The target was a DCC1-like thiol-disulfide oxidoreductase family protein from Natrinema.

Target sequence: MFQRIAAKLSSTQSTPPQLVYDDTCNFCTLAAAFAVRHSNIESTGFSELTPTQRARLPPCYEACAHLLTDDAVYFCGRAMEETLVQIYPVLDSLFTVARRLPYYPWTREAIYHYISKYRGLTG

Starting binder sequence: MSELEKILKKIEKIAKKDPDNLFKHYKAFEDLEKYLEKKSEEEQDKLIEEIADYFIENLSDEEKSAVMYNGVNEFMDELWRVFQKKLIEKRQ

The two are predicted to dock like this:
Amino acid sequence: MFQRIAAKLSSTQSTPPQLVYDDTCNFCTLAAAFAVRHSNIESTGFSELTPTQRARLPPCYEACAHLLTDDAVYFCGRAMEETLVQIYPVLDSLFTVARRLPYYPWTREAIYHYISKYRGLTG
Amino acid sequence: MSELEKILKKIEKIAKKDPDNLFKHYKAFEDLEKYLEKKSEEEQDKLIEEIADYFIENLSDEEKSAVMYNGVNEFMDELWRVFQKKLIEKRQ
Repeated sequence: MFQRIAAKLSSTQSTPPQLVYDDTCNFCTLAAAFAVRHSNIESTGFSELTPTQRARLPPCYEACAHLLTDDAVYFCGRAMEETLVQIYPVLDSLFTVARRLPYYPWTREAIYHYISKYRGLTG
Repeated sequence: MSELEKILKKIEKIAKKDPDNLFKHYKAFEDLEKYLEKKSEEEQDKLIEEIADYFIENLSDEEKSAVMYNGVNEFMDELWRVFQKKLIEKRQ
């Protein structure tokens, strides 16, 4: 086996972003499946977290969705923005500009938490 | 007490007494961002480490989550990356 040559031929790849979502929520599960189908991300339900993934999450992680990347963990409404960018990369410019607007990040999270509070009703 | 300490106490108070108030968190972290913007890059790196340590030592699990989920501005991405790294290191 040519392990040394295989290592040189294999680029060091970053781990695909991992969307952590509430797997008791049917809408969340369908949204996660859509994201996986249309991007290079992977998904993991709250019940399926590995110890390595769990170590990267805040203590009360079930409060919202997360996107785990090599460099950062994105939370709640910001995780949704970054997931959408993985699906539709053109949105990166839109969100970058929007985050500079007064109160946009506060409004984004207010909307996210309102929807998240009632996420069980959709399923 | 120092300006930084005053800002951190304010954030801690919000996390303990009004954890779901997104606007109060936003305004308090805006104050923290303005404080850090006055500092050199090297001082910023050092202060970010100190701020993360403060939150780890002084906030409960629920309060830590509140500040991370509600402390929303672009400067705080680096703080949260450092905070996460320290949490992982303490769990090992």

None of these binders was made or assayed; all structures and effects on binding are predictions.

## Mutant 1

F83L changed a residue in binder helix 5 that had no lasting contact with the target. The mutant ranked better than the starting design and became the reference. L83 also stayed clear of the target. Elsewhere, binder Y69 gained a backbone hydrogen bond to target H113 and lost one to C60, so the benefit may have come indirectly, through repacking.

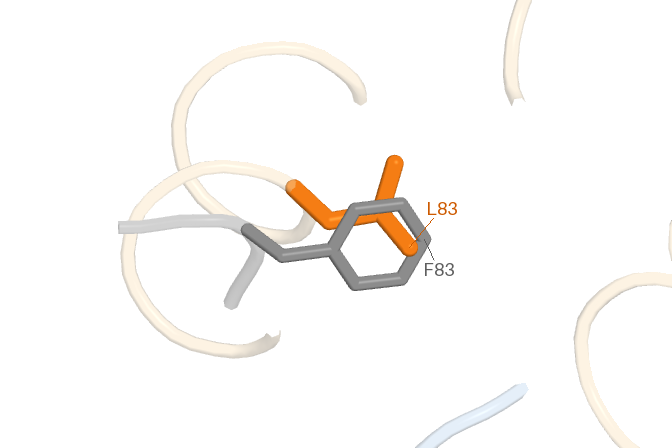
F83L, with no target residue near enough to draw; close-ups show old side chains in gray, new ones in orange and target residues in blue. Only one of the repeated predictions is pictured each time, with dashes for its possible hydrogen bonds; a bond that most other predictions lack is treated as absent in the text.

## Mutant 2

F23H+Y26H+V72A altered binder contacts with target Y103, W106, P105 and E109, and the accompanying F75Y altered one with target F2. This was a far poorer predicted binder. It could not be placed reliably on the target. Polar histidines probably suited the aromatic Y103/W106 patch badly, although no replacement was isolated.

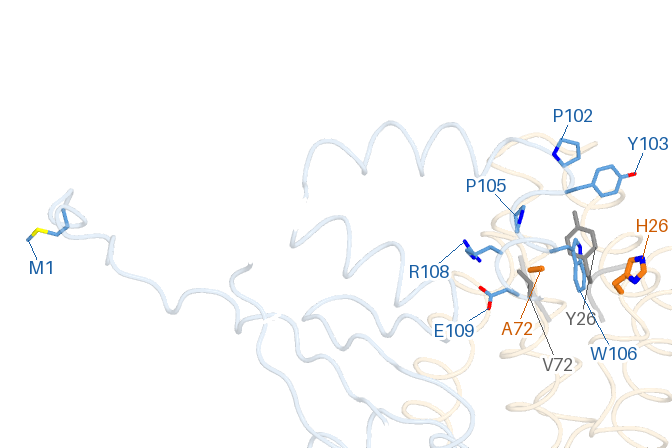
Y26H and V72A, with target Y103, P105, W106 and E109.

## Mutant 3

In Y69A+E74S+R81K, binder Y69 had nestled among target P58, C60, A63, C64, F75 and C76 while hydrogen-bonding to H66. Binder E74 had formed salt bridges with target R78 and R99, and R81 had grazed target D71. The predicted effect was strongly negative, leaving no dependable binding geometry. Losing the ring, the charge pairing or both was a plausible cause.

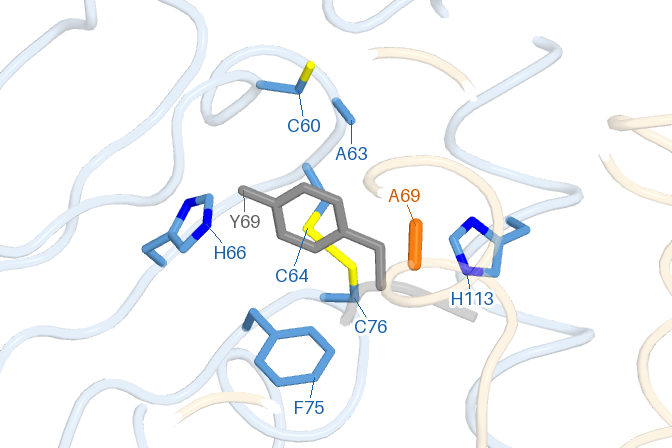
Y69A, with target C60, A63, C64, H66, F75 and C76.

## Mutant 4

E33K+V72M+R81K replaced binder residues touching target M1 and F2, P105 and E109, and D71, respectively. The mutant ranked about level with the reference, which was kept. The binder shifted: K33 left the target, M72 met target F75 and E109, and K81 met A72. Gains and losses may have cancelled.

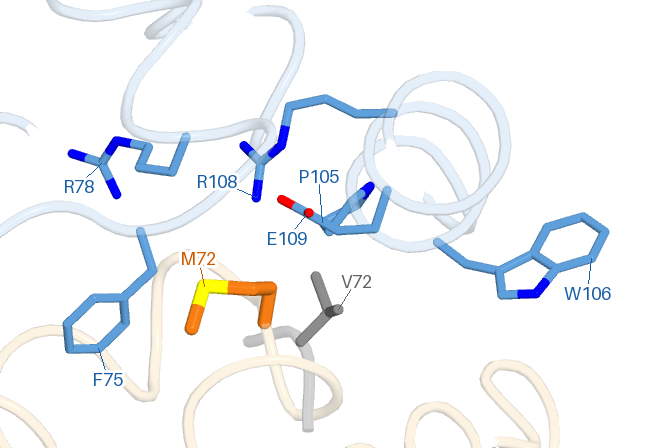
V72M, with target F75, P105 and E109.

## Mutant 5

F23M+E37I+M68H+Y69F changed binder contacts with target Y103 and W106, M1 and F2, F75, and the pocket around H66, respectively. It underperformed severely in silico, and its placement was uncertain. Phenylalanine lacks the hydroxyl that probably linked Y69 to target H66, but the other replacements could also have been responsible.

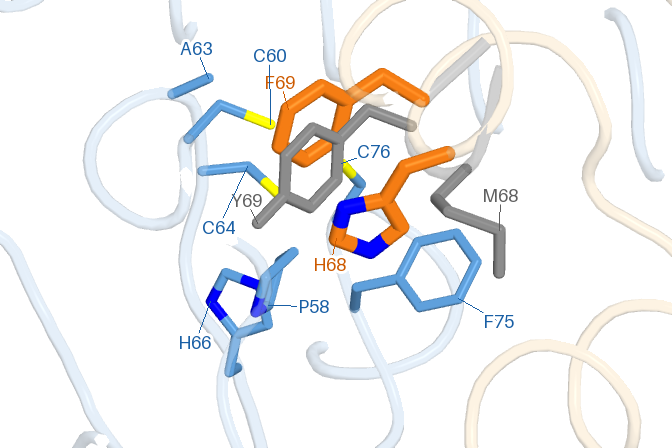
Y69F and M68H, with target P58, C64, H66 and F75.

## Mutant 6

L8I+K64I+V72S combined two binder positions lacking target contacts with loop residue V72, which lay against target P105 and E109. The mutant was a much better predicted binder and became the reference. S72 kept both neighbours and added a backbone hydrogen bond to target R108, while I8 and I64 stayed off the target. A small polar residue may have let the loop settle closer, though the credit belonged to the set.

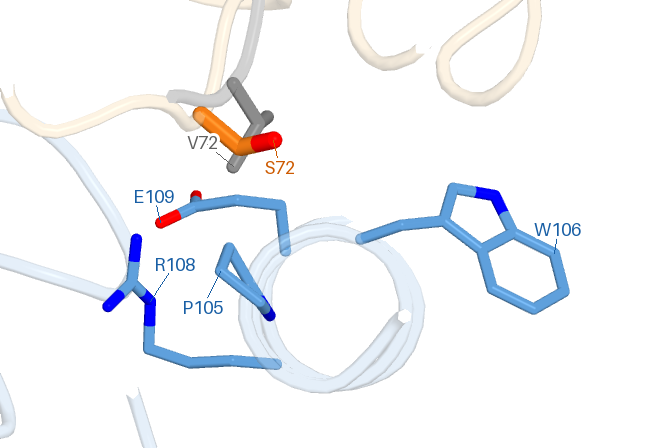
V72S, with target P105, R108 and E109.

## Mutant 7

In Y26F+I48L+Y69K, binder Y26 had lain against target Y103, P105 and W106 and hydrogen-bonded to the Y103 backbone. Binder I48 had brushed target F2 and R4, and Y69 had filled the H66 pocket. The mutant ranked far worse. F26 lost the hydrogen bond and P105, L48 only skimmed F2, and K69 retained just A63. A flexible, charged lysine was probably a poor substitute for a ring in this largely nonpolar pocket.

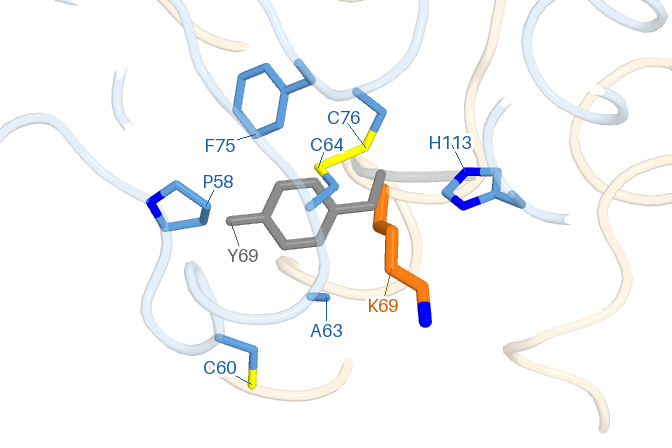
Y69K, with target P58, C60, A63, C64, F75 and C76.

## Mutant 8

Q84S shortened a side chain in binder helix 5 that rested against target R56. The predicted effect was large and negative. Serine scarcely reached R56, and binder E33, E37 and Q44 lost interactions with the target's N-terminus. Glutamine's length may have helped hold the whole binder in position.

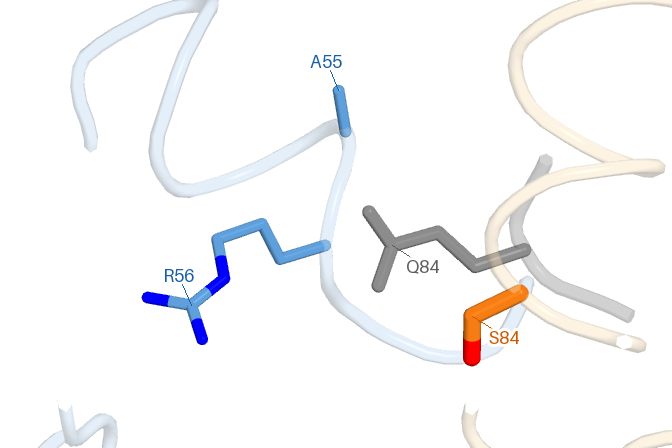
Q84S, with target A55 and R56.

## Mutant 9

F23Y+L36M+Q44F+E62W involved binder residues contacting target Y103 and W106, F2, F2 and R4, and C60, respectively. The mutant fell far below the reference in silico. Y23 and W62 kept their partners, but M36 and F44 disengaged, and the salt bridge between binder D45 and target R4 disappeared. A looser hold on the target's N-terminus was a likely contributor.

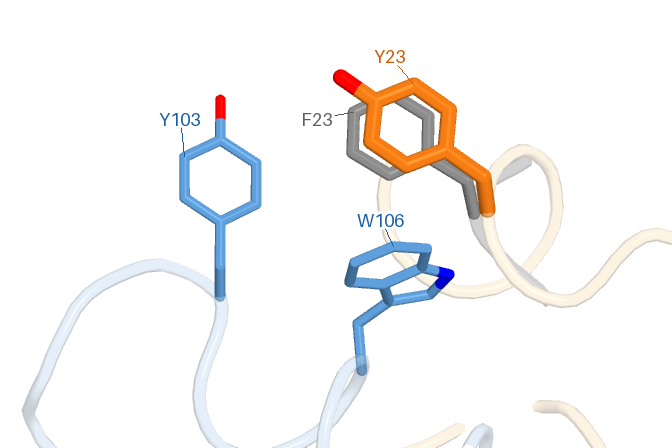
F23Y, with target Y103 and W106.

## Mutant 10

Q84L placed a nonpolar residue at the binder position beside target R56. It was a much poorer predicted binder. Leucine traded R56 for target P58 and V73, and contacts with the target's N-terminus were again lost. Together with Q84S, this suggested that the position needed both reach and polarity.

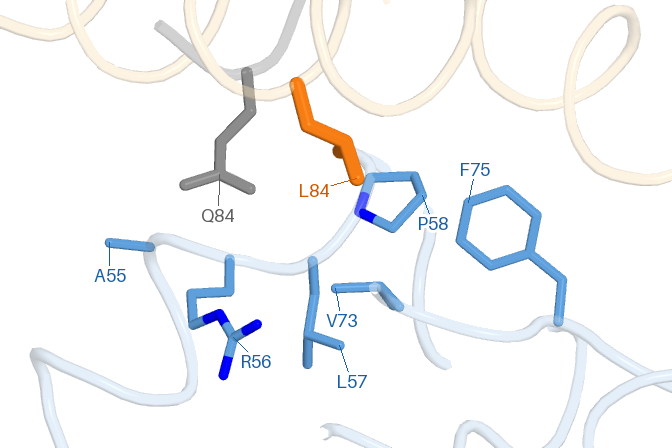
Q84L, with target R56, P58 and V73.

## Mutant 11

In E33D+L36F+E74N, binder E33 and L36 had touched target F2, and E74 had paired with target R99. The mutant ranked worse. None of the new residues maintained a target contact. Shorter D33 may have fallen short and bulkier F36 fitted badly, while neutral N74 could not form a salt bridge.

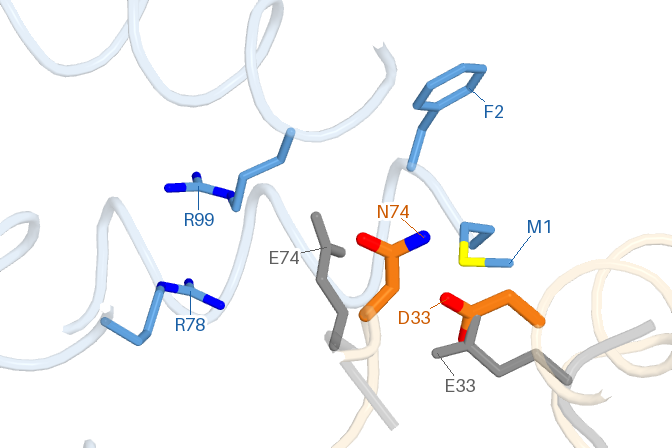
E74N and E33D, with target F2, R78 and R99.

## Mutant 12

S65I replaced a serine in binder helix 4 that sat against target C60 and hydrogen-bonded to its backbone. The mutant underperformed by a wide margin in silico. Isoleucine touched target P58, P59 and C60 but lost the hydrogen bond, and the binder shifted, shedding contacts with target M1 and F2. The site apparently suited a small hydroxyl-bearing residue better than a branched hydrocarbon.

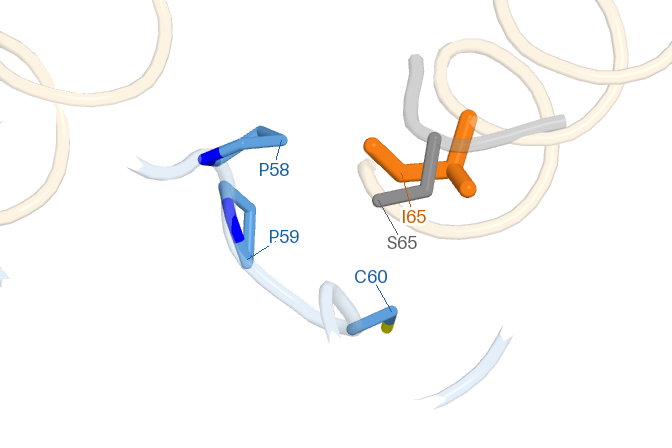
S65I, with target P58, P59 and C60.

## Mutant 13

In I7L+K39Y+A66S+E78D, only binder E78 had engaged the target, forming a salt bridge with R4 and touching I5. The predicted effect was positive, and the mutant became the reference. D78 lay against target R4 without the salt bridge, and the other new residues remained off the target. The contacts did not explain the gain.

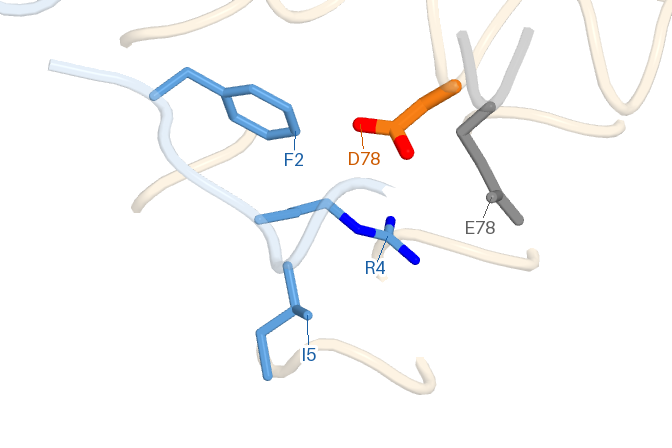
E78D, with target F2, R4 and I5.

## Mutant 14

E74Q+D78E+L87K+R91N changed binder helix 5, where E74 had paired with target R78 and R99, D78 had touched R4, and L87 and R91 had grazed P59. This was a poorer predicted binder. Q74 made only glancing contacts, E78 moved to target F2, and K87 and N91 lost touch. As with E74N, removing the negative charge may have contributed.

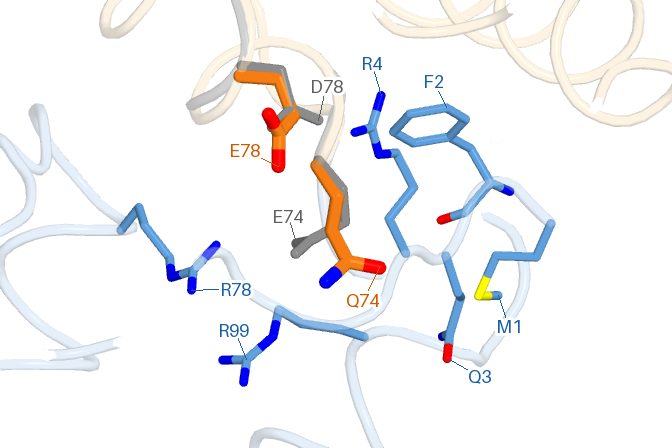
E74Q and D78E, with target F2, R4, R78 and R99.

## Mutant 15

In E33K+L59M+I64L+W80S, binder W80 had covered target R56, L57, P58, V73 and F75 and hydrogen-bonded to the R56 backbone. Binder E33 had touched target F2, while L59 and I64 had no partners. The mutant ranked much worse. S80 only brushed target F75, K33 disengaged, and the binder shifted. Since E33K had appeared in the neutral mutant 4, losing the broad indole ring was the likeliest cause.

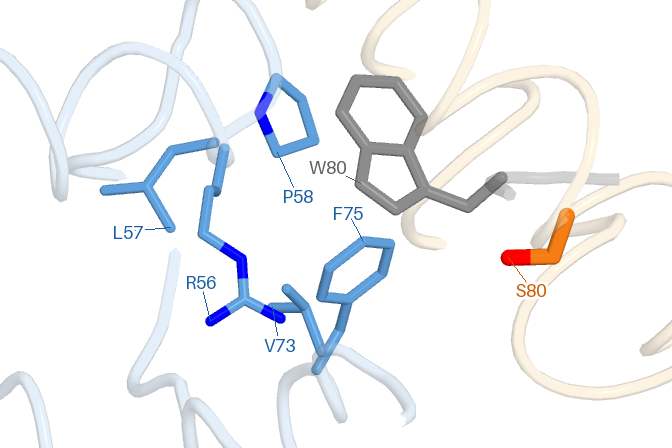
W80S, with target R56, L57, P58, V73 and F75.

## Mutant 16

S72M enlarged the binder loop residue that touched target P105 and E109 and formed a backbone hydrogen bond with R108. The predicted effect was sharply negative. Methionine kept only P105. It had been tolerated in mutant 4, but in place of valine and alongside other replacements, so the cost here probably reflected losing the closer fit that serine allowed.

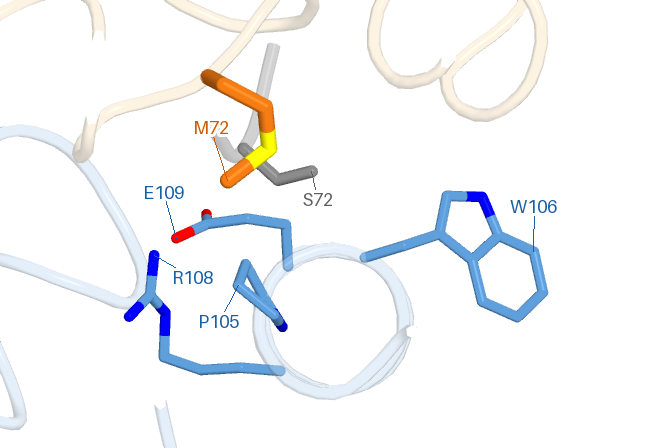
S72M, with target P105, R108 and E109.

## What the predictions favored

Mutant 13 was the best design, carrying I7L+L8I+K39Y+K64I+A66S+V72S+E78D+F83L. It ranked far better than the start, and its interface was modelled with confidence.

Final binder sequence: MSELEKLIKKIEKIAKKDPDNLFKHYKAFEDLEKYLEKYSEEEQDKLIEEIADYFIENLSDEEISSVMYNGSNEFMDDLWRVLQKKLIEKRQ

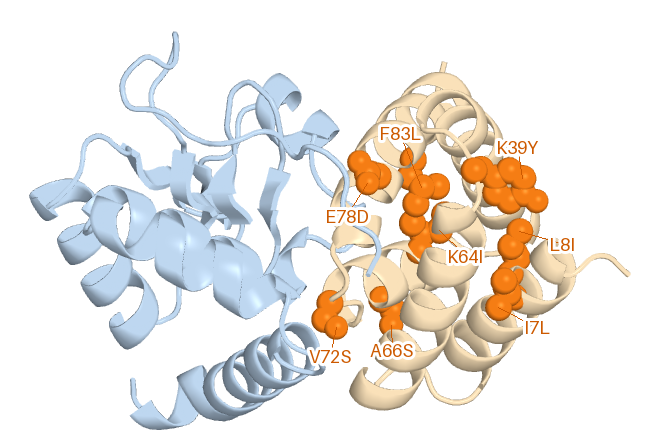
The final complex, with the target in pale blue, the binder in pale orange and side chains differing from the start as orange spheres.

The predictions favored aromatic binder residues at the core of the interface: Y69 in the pocket around target H66, W80 across target R56 to P58, V73 and F75, and F23 and Y26 against target Y103 and W106. They also favored an acidic residue at binder position 74 facing target R78 and R99, and contacts from binder E33, L36, E37, Q44 and D45 to the target's N-terminus. These preferences were inferred from combined replacements.

Single replacements gave firmer support for small, polar serines at binder positions 65 and 72, beside target C60 and R108, and for a long, polar glutamine at 84, beside target R56. The changes to avoid, by these predictions, were larger nonpolar residues in place of those serines, a short or nonpolar residue at 84, loss of the aromatic rings, and neutralization of E74.